Interviewer: An arginine stands out at this site on a ParB-like nuclease family protein, facing acidic side chains of a helical minibinder.

The target sequence is MSSVELMAVDDLRPTEWIKKRRAARLAHTIESSGIWRCPICIEAESLFVMDGHHRLEVAKMLGLLRVPVLRLSYNDIPVISRKSGFNVTPDQLRERAAKGLLYPYKTTRHLFPAGLVACQVPITLLRQPADTIRQAA

The starting binder is SEEEKILLEDMKLIAKFLNSQFKLFSKNKASPSKFAKFLNEVKEEVKEEQKDKEFLKFLDDKVSKLIKKYKKKQQ

Predicted complex (target, then binder):
């Protein structure tokens, strides 16, 4: 069972281009509420974004240091192409994220199982760095 | 063709996914209306960008069949 965790914005690797105007509208909504409700879905090992590319851009627009994420595995989550002629696989997504070679906007579709958790994280908390003193290994 | 191979593979992945969600909802004893709502939401997400008529017919048929099967299972 995946749980929401806070991760540094700069650790996340996007895989698709976004639309700036859509990100700006979303930023207004999140800033006005002060609450982040939809975690970004990322691949657990390589930390590339499966869903939430506009939310990642919003985090950057708002100057957030961390963002809520769900770390997920492709064993349970299919990915398919939204555009004719594109072959989209987890390995190709990983490779593109590593190379910074983003897919065009709306190229990939991930099918997430029912019951993924939401959150209610104040964005003021997301402006703070992680407290590593309590998590020392 | 390469395009046909990609389309067929995607259809396999979707079928596997929808079957897995049928099992999950059954295990959790979710209502037929909750299952139908979820499957229809998945269908609409996939249809936003997919235009292939065979793919769309497959998707419609599979979703409809699973919703009917789930409803019958609850009786």
């Amino acid at each position: 069972m995946s749980s929401v965790e806070l991760m540094a914005v700069d650790d996340l690797r996007p895989t698709e281009w976004i639309k700036k105007r859509r990100a700006a509208r979303l930023a207004h909504t999140i800033e006005s509420s002060g609450i982040w409700r939809c975690p970004i879905c990322i691949e657990a090992e390589s930390l590339f974004v499966m869903d939430g590319h506009h939310r990642l851009e919003v985090a950057k627009m708002l100057g957030l240091l961390r963002v809520p994420v769900l770390r997920l595995s492709y064993n349970d989550i299919p990915v398919i192409s939204r555009k004719s002629g594109f072959n989209v696989t987890p390995d190709q997504l990983r490779e593109r994220a590593a190379k910074g070679l983003l897919y065009p906007y709306k190229t990939t579709r991930h099918l997430f199982p029912a019951g993924l958790v939401a959150c209610q994280v104040p964005i003021t908390l997301l402006r703070q760095p992680a407290d590593t003193i309590r998590q020392a290994a | 063709s390469e395009e046909e191979k990609i389309l067929l593979e995607d259809m396999k992945l979707i079928a596997k996914f929808l079957n897995s969600q049928f099992k999950l909802f059954s295990k959790n004893k979710a209502s037929p209306s909750k299952f139908a709502k979820f499957l229809n939401e998945v269908k609409e997400e996939v249809k936003e960008e997919q235009k292939d008529k065979e793919f769309l017919k497959f998707l419609d048929d599979k979703v409809s069949k699973l919703i009917k099967k789930y409803k019958k299972k609850q009786q």

How do they meet?

Designer: That arginine is Arg109, and it faces the binder's second helix. The first helix covers the target's Pro78, Ile80 and Leu111 through Ala114. Here, residues numbered up to 75 are the binder's, and higher ones the target's. All structures and outcomes come from computation, with nothing measured. Each mutant is compared with the template, the best design so far.

Interviewer: What happens with F25V and E49Q?

Designer: The binder's Phe25 rests on Ala114, while Glu49 forms salt bridges with Arg82 and Lys106. Predicted affinity falls. No reliable pose emerges, so lost packing and lost charge are both only possible causes.

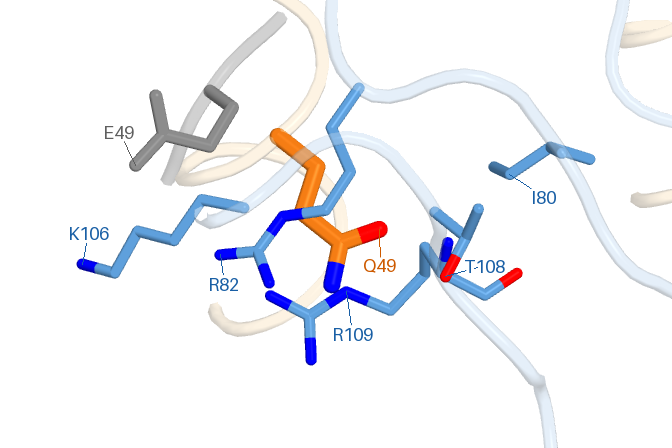
E49Q is laid onto the earlier pose near Arg82, Lys106 and Arg109, with the old side chain gray, the new one orange and target residues blue. Only one of the repeated predictions is pictured each time, with dashes for its possible hydrogen bonds; the text follows the consensus of the predictions, so the two can differ.

Interviewer: And E45L, in the second helix?

Designer: Glu45 holds Arg109 through a salt bridge and a backbone hydrogen bond. Predicted affinity is lower. The mutant's placement is uncertain, but leucine cannot pair with a charge, which may explain it.

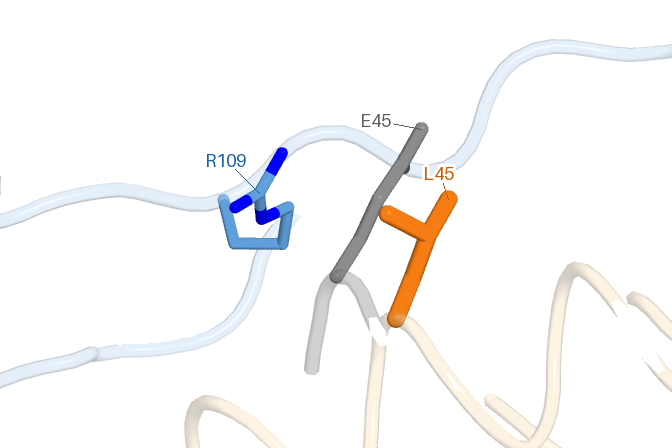
E45L is shown beside the target's Arg109.

Interviewer: What about L13K, in the first helix?

Designer: Leu13 only grazes Pro78, Val79 and Ile80. Predicted affinity rises sharply, and this becomes the template. Lys13 lies against Ile80 and hydrogen-bonds to the backbone of Val79 and Val88. Its amino group probably satisfies exposed carbonyls that leucine cannot, outweighing the loss of Glu45's salt bridge to Arg109.

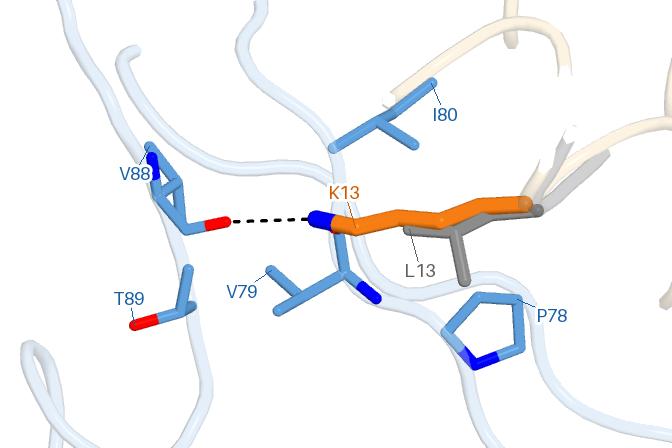
L13K is shown with the target's Pro78, Val79, Ile80 and Val88.

Interviewer: How does D52E fare?

Designer: Asp52 sits in a binder loop without lasting target contact. Predicted affinity falls. Glu52 finds no partner either, and a salt bridge between Glu48 and Arg82 disappears, though the link to this edit is unclear.

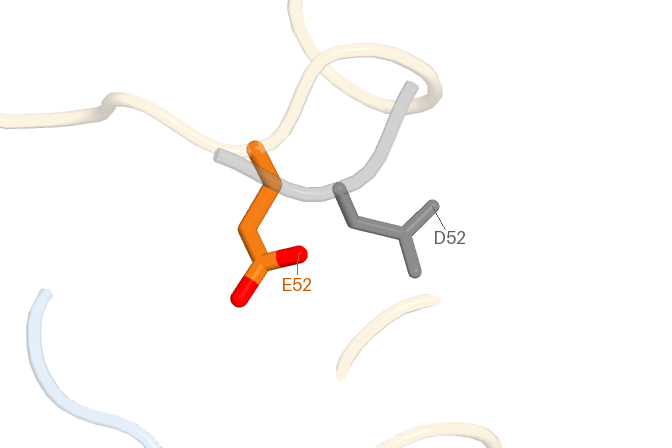
D52E is shown with no target residue close enough to draw.

Interviewer: Suppose F17H, L24T, F38H and E49K come together?

Designer: Phe17 nestles against Pro78, Leu111, Phe112 and Pro113. Leu24 brushes Ala114, Phe38 covers Pro113 and Ala114, and Glu49 pairs with Lys106. Predicted affinity is far lower. His17 hydrogen-bonds to Asp76 but gives up Phe112 and Pro113, Thr24 has no stable contact, and His38 keeps only Ala114. Lys49 sits near the positive Lys106. Reduced nonpolar packing and charge repulsion could both contribute.

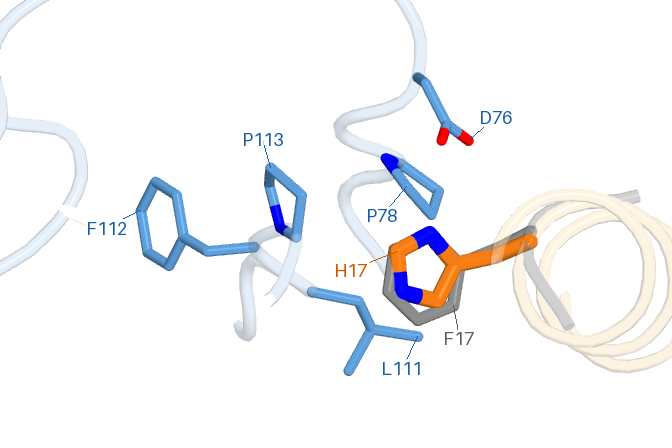
F17H is shown among the target's Asp76, Pro78, Leu111, Phe112 and Pro113.

Interviewer: What of K16R, E44N, Q50R and D52E?

Designer: None of the old residues touches the target consistently. Predicted affinity is higher, and all four edits enter the template. Arg16 and Asn44 remain unengaged. In the loop, Arg50 hydrogen-bonds to Ser81's backbone, Glu52 hydrogen-bonds to Ser84, and both lean on Ser84. Glu45 and Glu49 gain salt bridges to Arg109, although Asp10, Ile14 and Phe38 lose contacts. The loop probably helps, and since D52E alone is unfavorable, its value seems to depend on context.

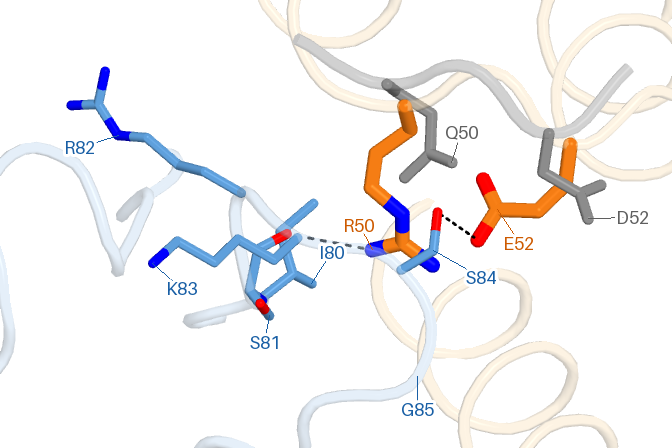
Q50R and D52E are shown along the target's Ile80 through Gly85.

Interviewer: And F17Y with E45F?

Designer: Phe17 occupies the patch around Leu111, and Glu45 pairs with Arg109. Predicted affinity falls steeply, with no dependable pose. A hydroxyl on a nonpolar patch, the missing salt bridge, or both may be responsible.

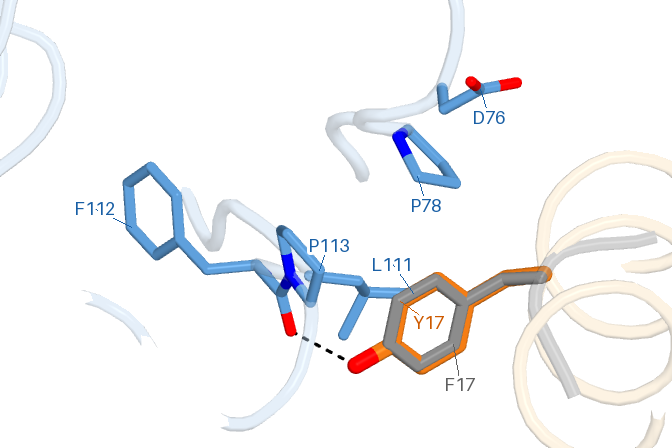
F17Y is shown near the target's Pro78, Leu111, Phe112 and Pro113.

Interviewer: What do D10K and E52N do?

Designer: Asp10 lies against Ile80, and Glu52 hydrogen-bonds to Ser84. This mutant's predicted affinity is lower. Lys10 still touches Ile80, but Asn52 lets go of Ser84. The Arg50 bond to Ser81 and the Glu49 bridge to Arg109 also vanish, suggesting a looser hold around the loop.

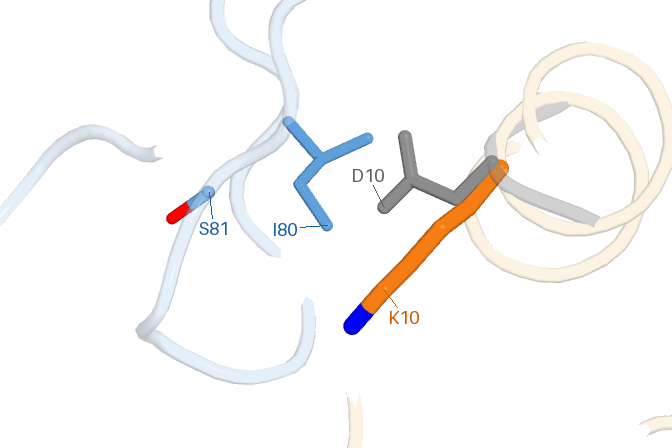
D10K is shown beside the target's Ile80 and Ser81.

Interviewer: And E52T alone?

Designer: It replaces the same glutamate at Ser84. Predicted affinity falls. Thr52 makes no lasting contact, and Arg50 loses Ser81 and Ser84, despite new packing by Ile14 and Val46. Glutamate's reach may help seat the whole loop.

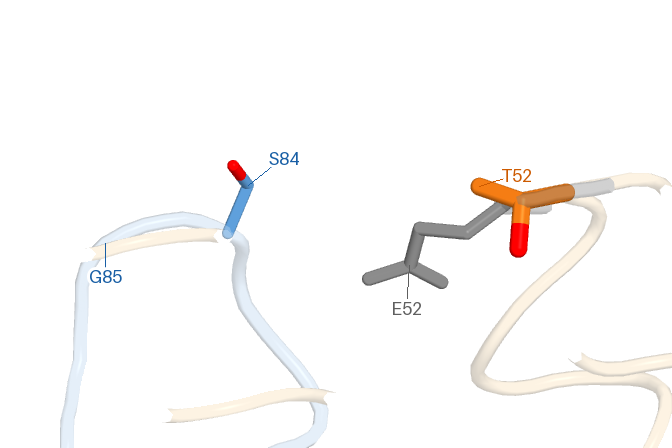
E52T is shown near the target's Ser84 and Gly85.

Interviewer: How about D10L, Q21S, F25Y and F38W?

Designer: Asp10 touches Ile80, Gln21 rests on Pro113 and hydrogen-bonds to Ala114's backbone, and both phenylalanines meet Ala114. Predicted affinity is much lower, and the binder cannot be placed reliably. Serine may be too short, or the larger rings too crowded, but no edit is isolated.

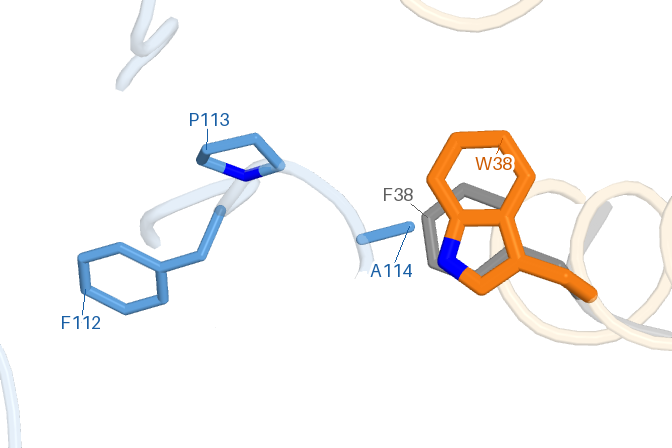
F38W is shown with the target's Phe112, Pro113 and Ala114.

Interviewer: What follows from E3P, K13E, I14V and F25M?

Designer: Glu3 skims Gly85, Lys13 touches Pro78 and bonds to Val79's backbone, Ile14 brushes Ile80 and Leu111, and Phe25 meets Ala114. Predicted affinity falls a long way, leaving no trustworthy pose. Glutamate cannot donate lysine's hydrogen bonds, which makes K13E a plausible cause among several.

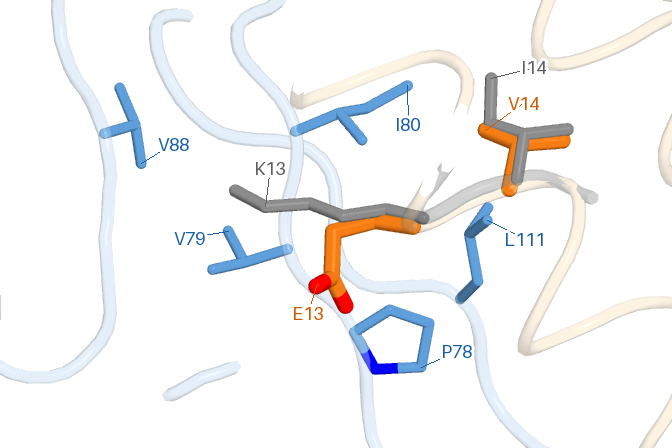
K13E and I14V are shown near the target's Val79, Ile80, Val88 and Leu111.

Interviewer: And E3R, F17I, E49R and E52D?

Designer: Glu3 lies at the fringe by Gly85, Phe17 covers the Leu111 patch, Glu49 bridges Arg82 and Arg109, and Glu52 holds Ser84. Predicted affinity is far lower. With the pose unresolved, I can only infer a cost from removing the ring, shortening the loop's acid or putting arginine among arginines.

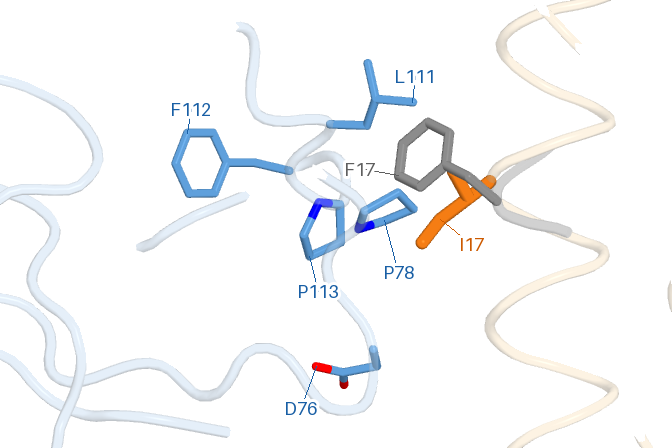
F17I is shown among the target's Pro78, Leu111, Phe112 and Pro113.

Interviewer: What about L18M with V46I?

Designer: Leu18 has no regular target partner, and Val46, in the second helix, hardly reaches Ile80 and Leu111. Predicted affinity rises, so both edits join the template. Ile46 now sits against Leu111, while Met18 stays off the target. Isoleucine's extra carbon plausibly fills a gap, though methionine could help indirectly.

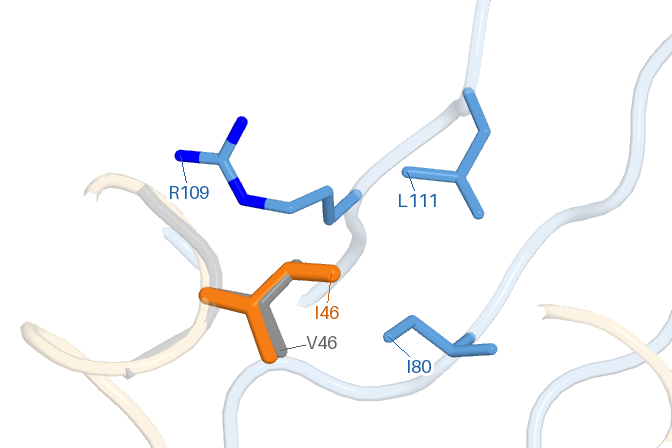
V46I is shown with the target's Ile80, Arg109 and Leu111.

Interviewer: What does F17I do by itself?

Designer: Phe17 still spans Pro78, Leu111, Phe112 and Pro113. Predicted affinity falls sharply. Ile17 touches only Pro78 and Ile80, and the binder shifts: Gln21, Phe38 and Val42 move onto Leu111, while Ile6 leaves Gly85 and Asn87, and Asp10 leaves Ile80. The broad ring appears to position the binder in a way that a branched hydrophobic side chain cannot.

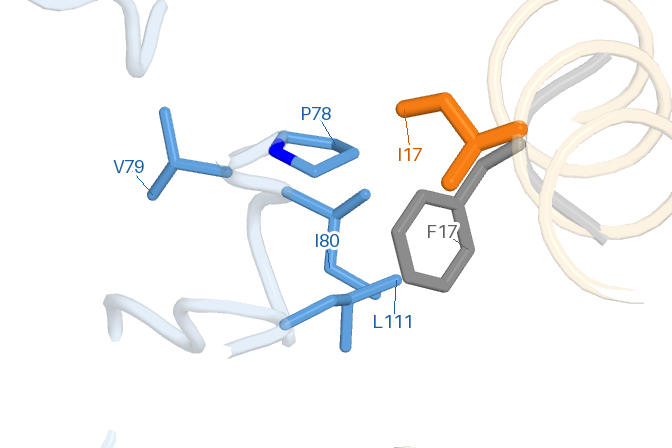
F17I is shown near the target's Pro78, Ile80 and Leu111, with the old binder laid onto the new pose.

Interviewer: And E45K with R50E?

Designer: Glu45 pairs with Arg109, while Arg50 bonds to Ser81's backbone and lies along Lys83 and Ser84. Predicted affinity is lower. Lys45 has a backbone hydrogen bond to Arg109 but no salt bridge, Glu50 disengages, and Glu52 stops packing against Ser84. New contacts at Ile80 and Ser81 apparently do not compensate.

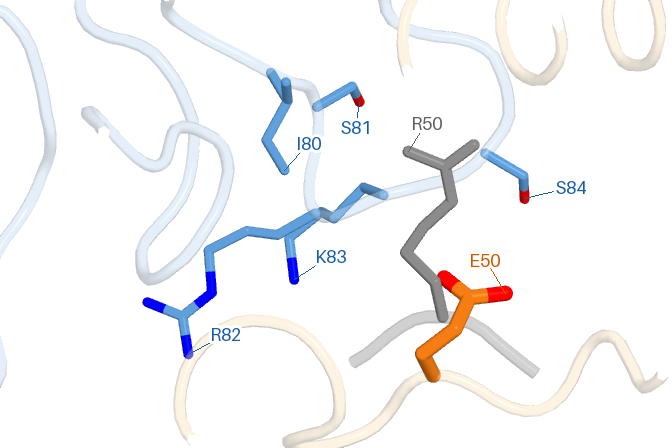
R50E is shown along the target's Ile80 through Ser84.

Interviewer: How do D10E, L24A, F25Y and E49K fare?

Designer: Asp10 meets Ile80, Leu24 grazes Ala114, Phe25 rests on it, and Glu49 bridges Arg82 and Arg109. Predicted affinity is much lower. Glu10 adds a hydrogen bond to Ser81's backbone and Tyr25 keeps Ala114, but Ala24 and Lys49 make no stable contact, and Arg50 loses packing. Reversing the charge beside the target's arginines is a likely, though not isolated, cause.

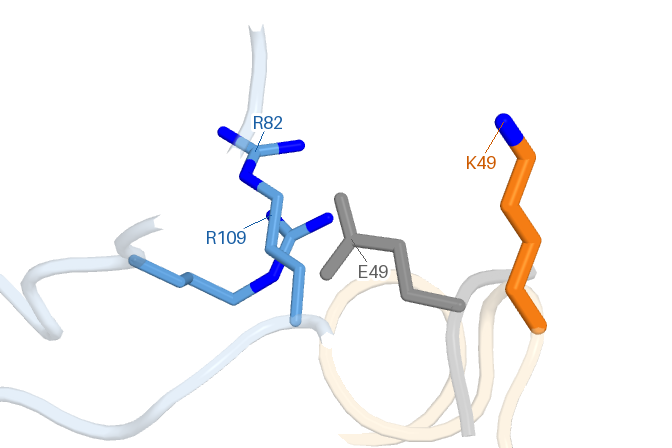
E49K is shown beside the target's Arg82 and Arg109.

Interviewer: Which design comes out best overall?

Designer: The one carrying L13K, K16R, L18M, E44N, V46I, Q50R and D52E. Its predicted affinity is far higher than the starting binder's, and its interface is modelled with confidence.

Its sequence is SEEEKILLEDMKKIARFMNSQFKLFSKNKASPSKFAKFLNEVKNEIKEERKEKEFLKFLDDKVSKLIKKYKKKQQ

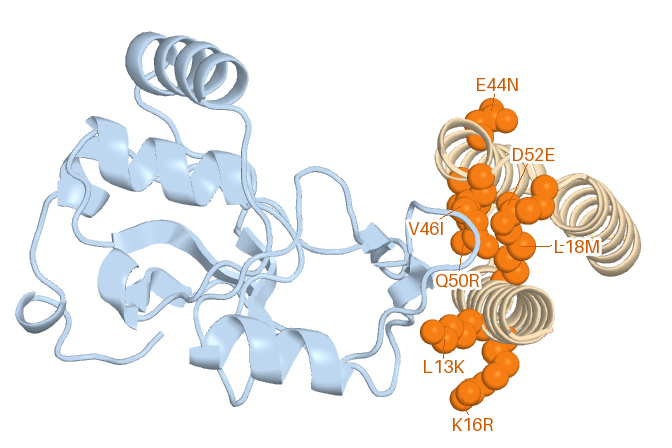
The final complex is shown with the target pale blue, the binder pale orange and side chains that differ from the start as orange spheres.

Interviewer: So what does this target want from a binder?

Designer: The predictions most clearly favor phenylalanine at binder position 17, covering the nonpolar patch around Leu111, and lysine at 13, donating hydrogen bonds to the backbone of Val79 and Val88. They also favor glutamates at 45 and 49 facing the target's arginines, and long polar side chains, Arg50 with Glu52, along Ser81 through Ser84. On evidence from combined edits, they prefer Ile46 against Leu111, with Gln21, Phe25 and Phe38 around Pro113 and Ala114. Ile6 and Asp10 complete the modelled interface. They argue against replacing the ring at 17, shortening the side chain at 52 once the loop engages, putting acids at 13 or 50, and bringing positive charge to 45 or 49.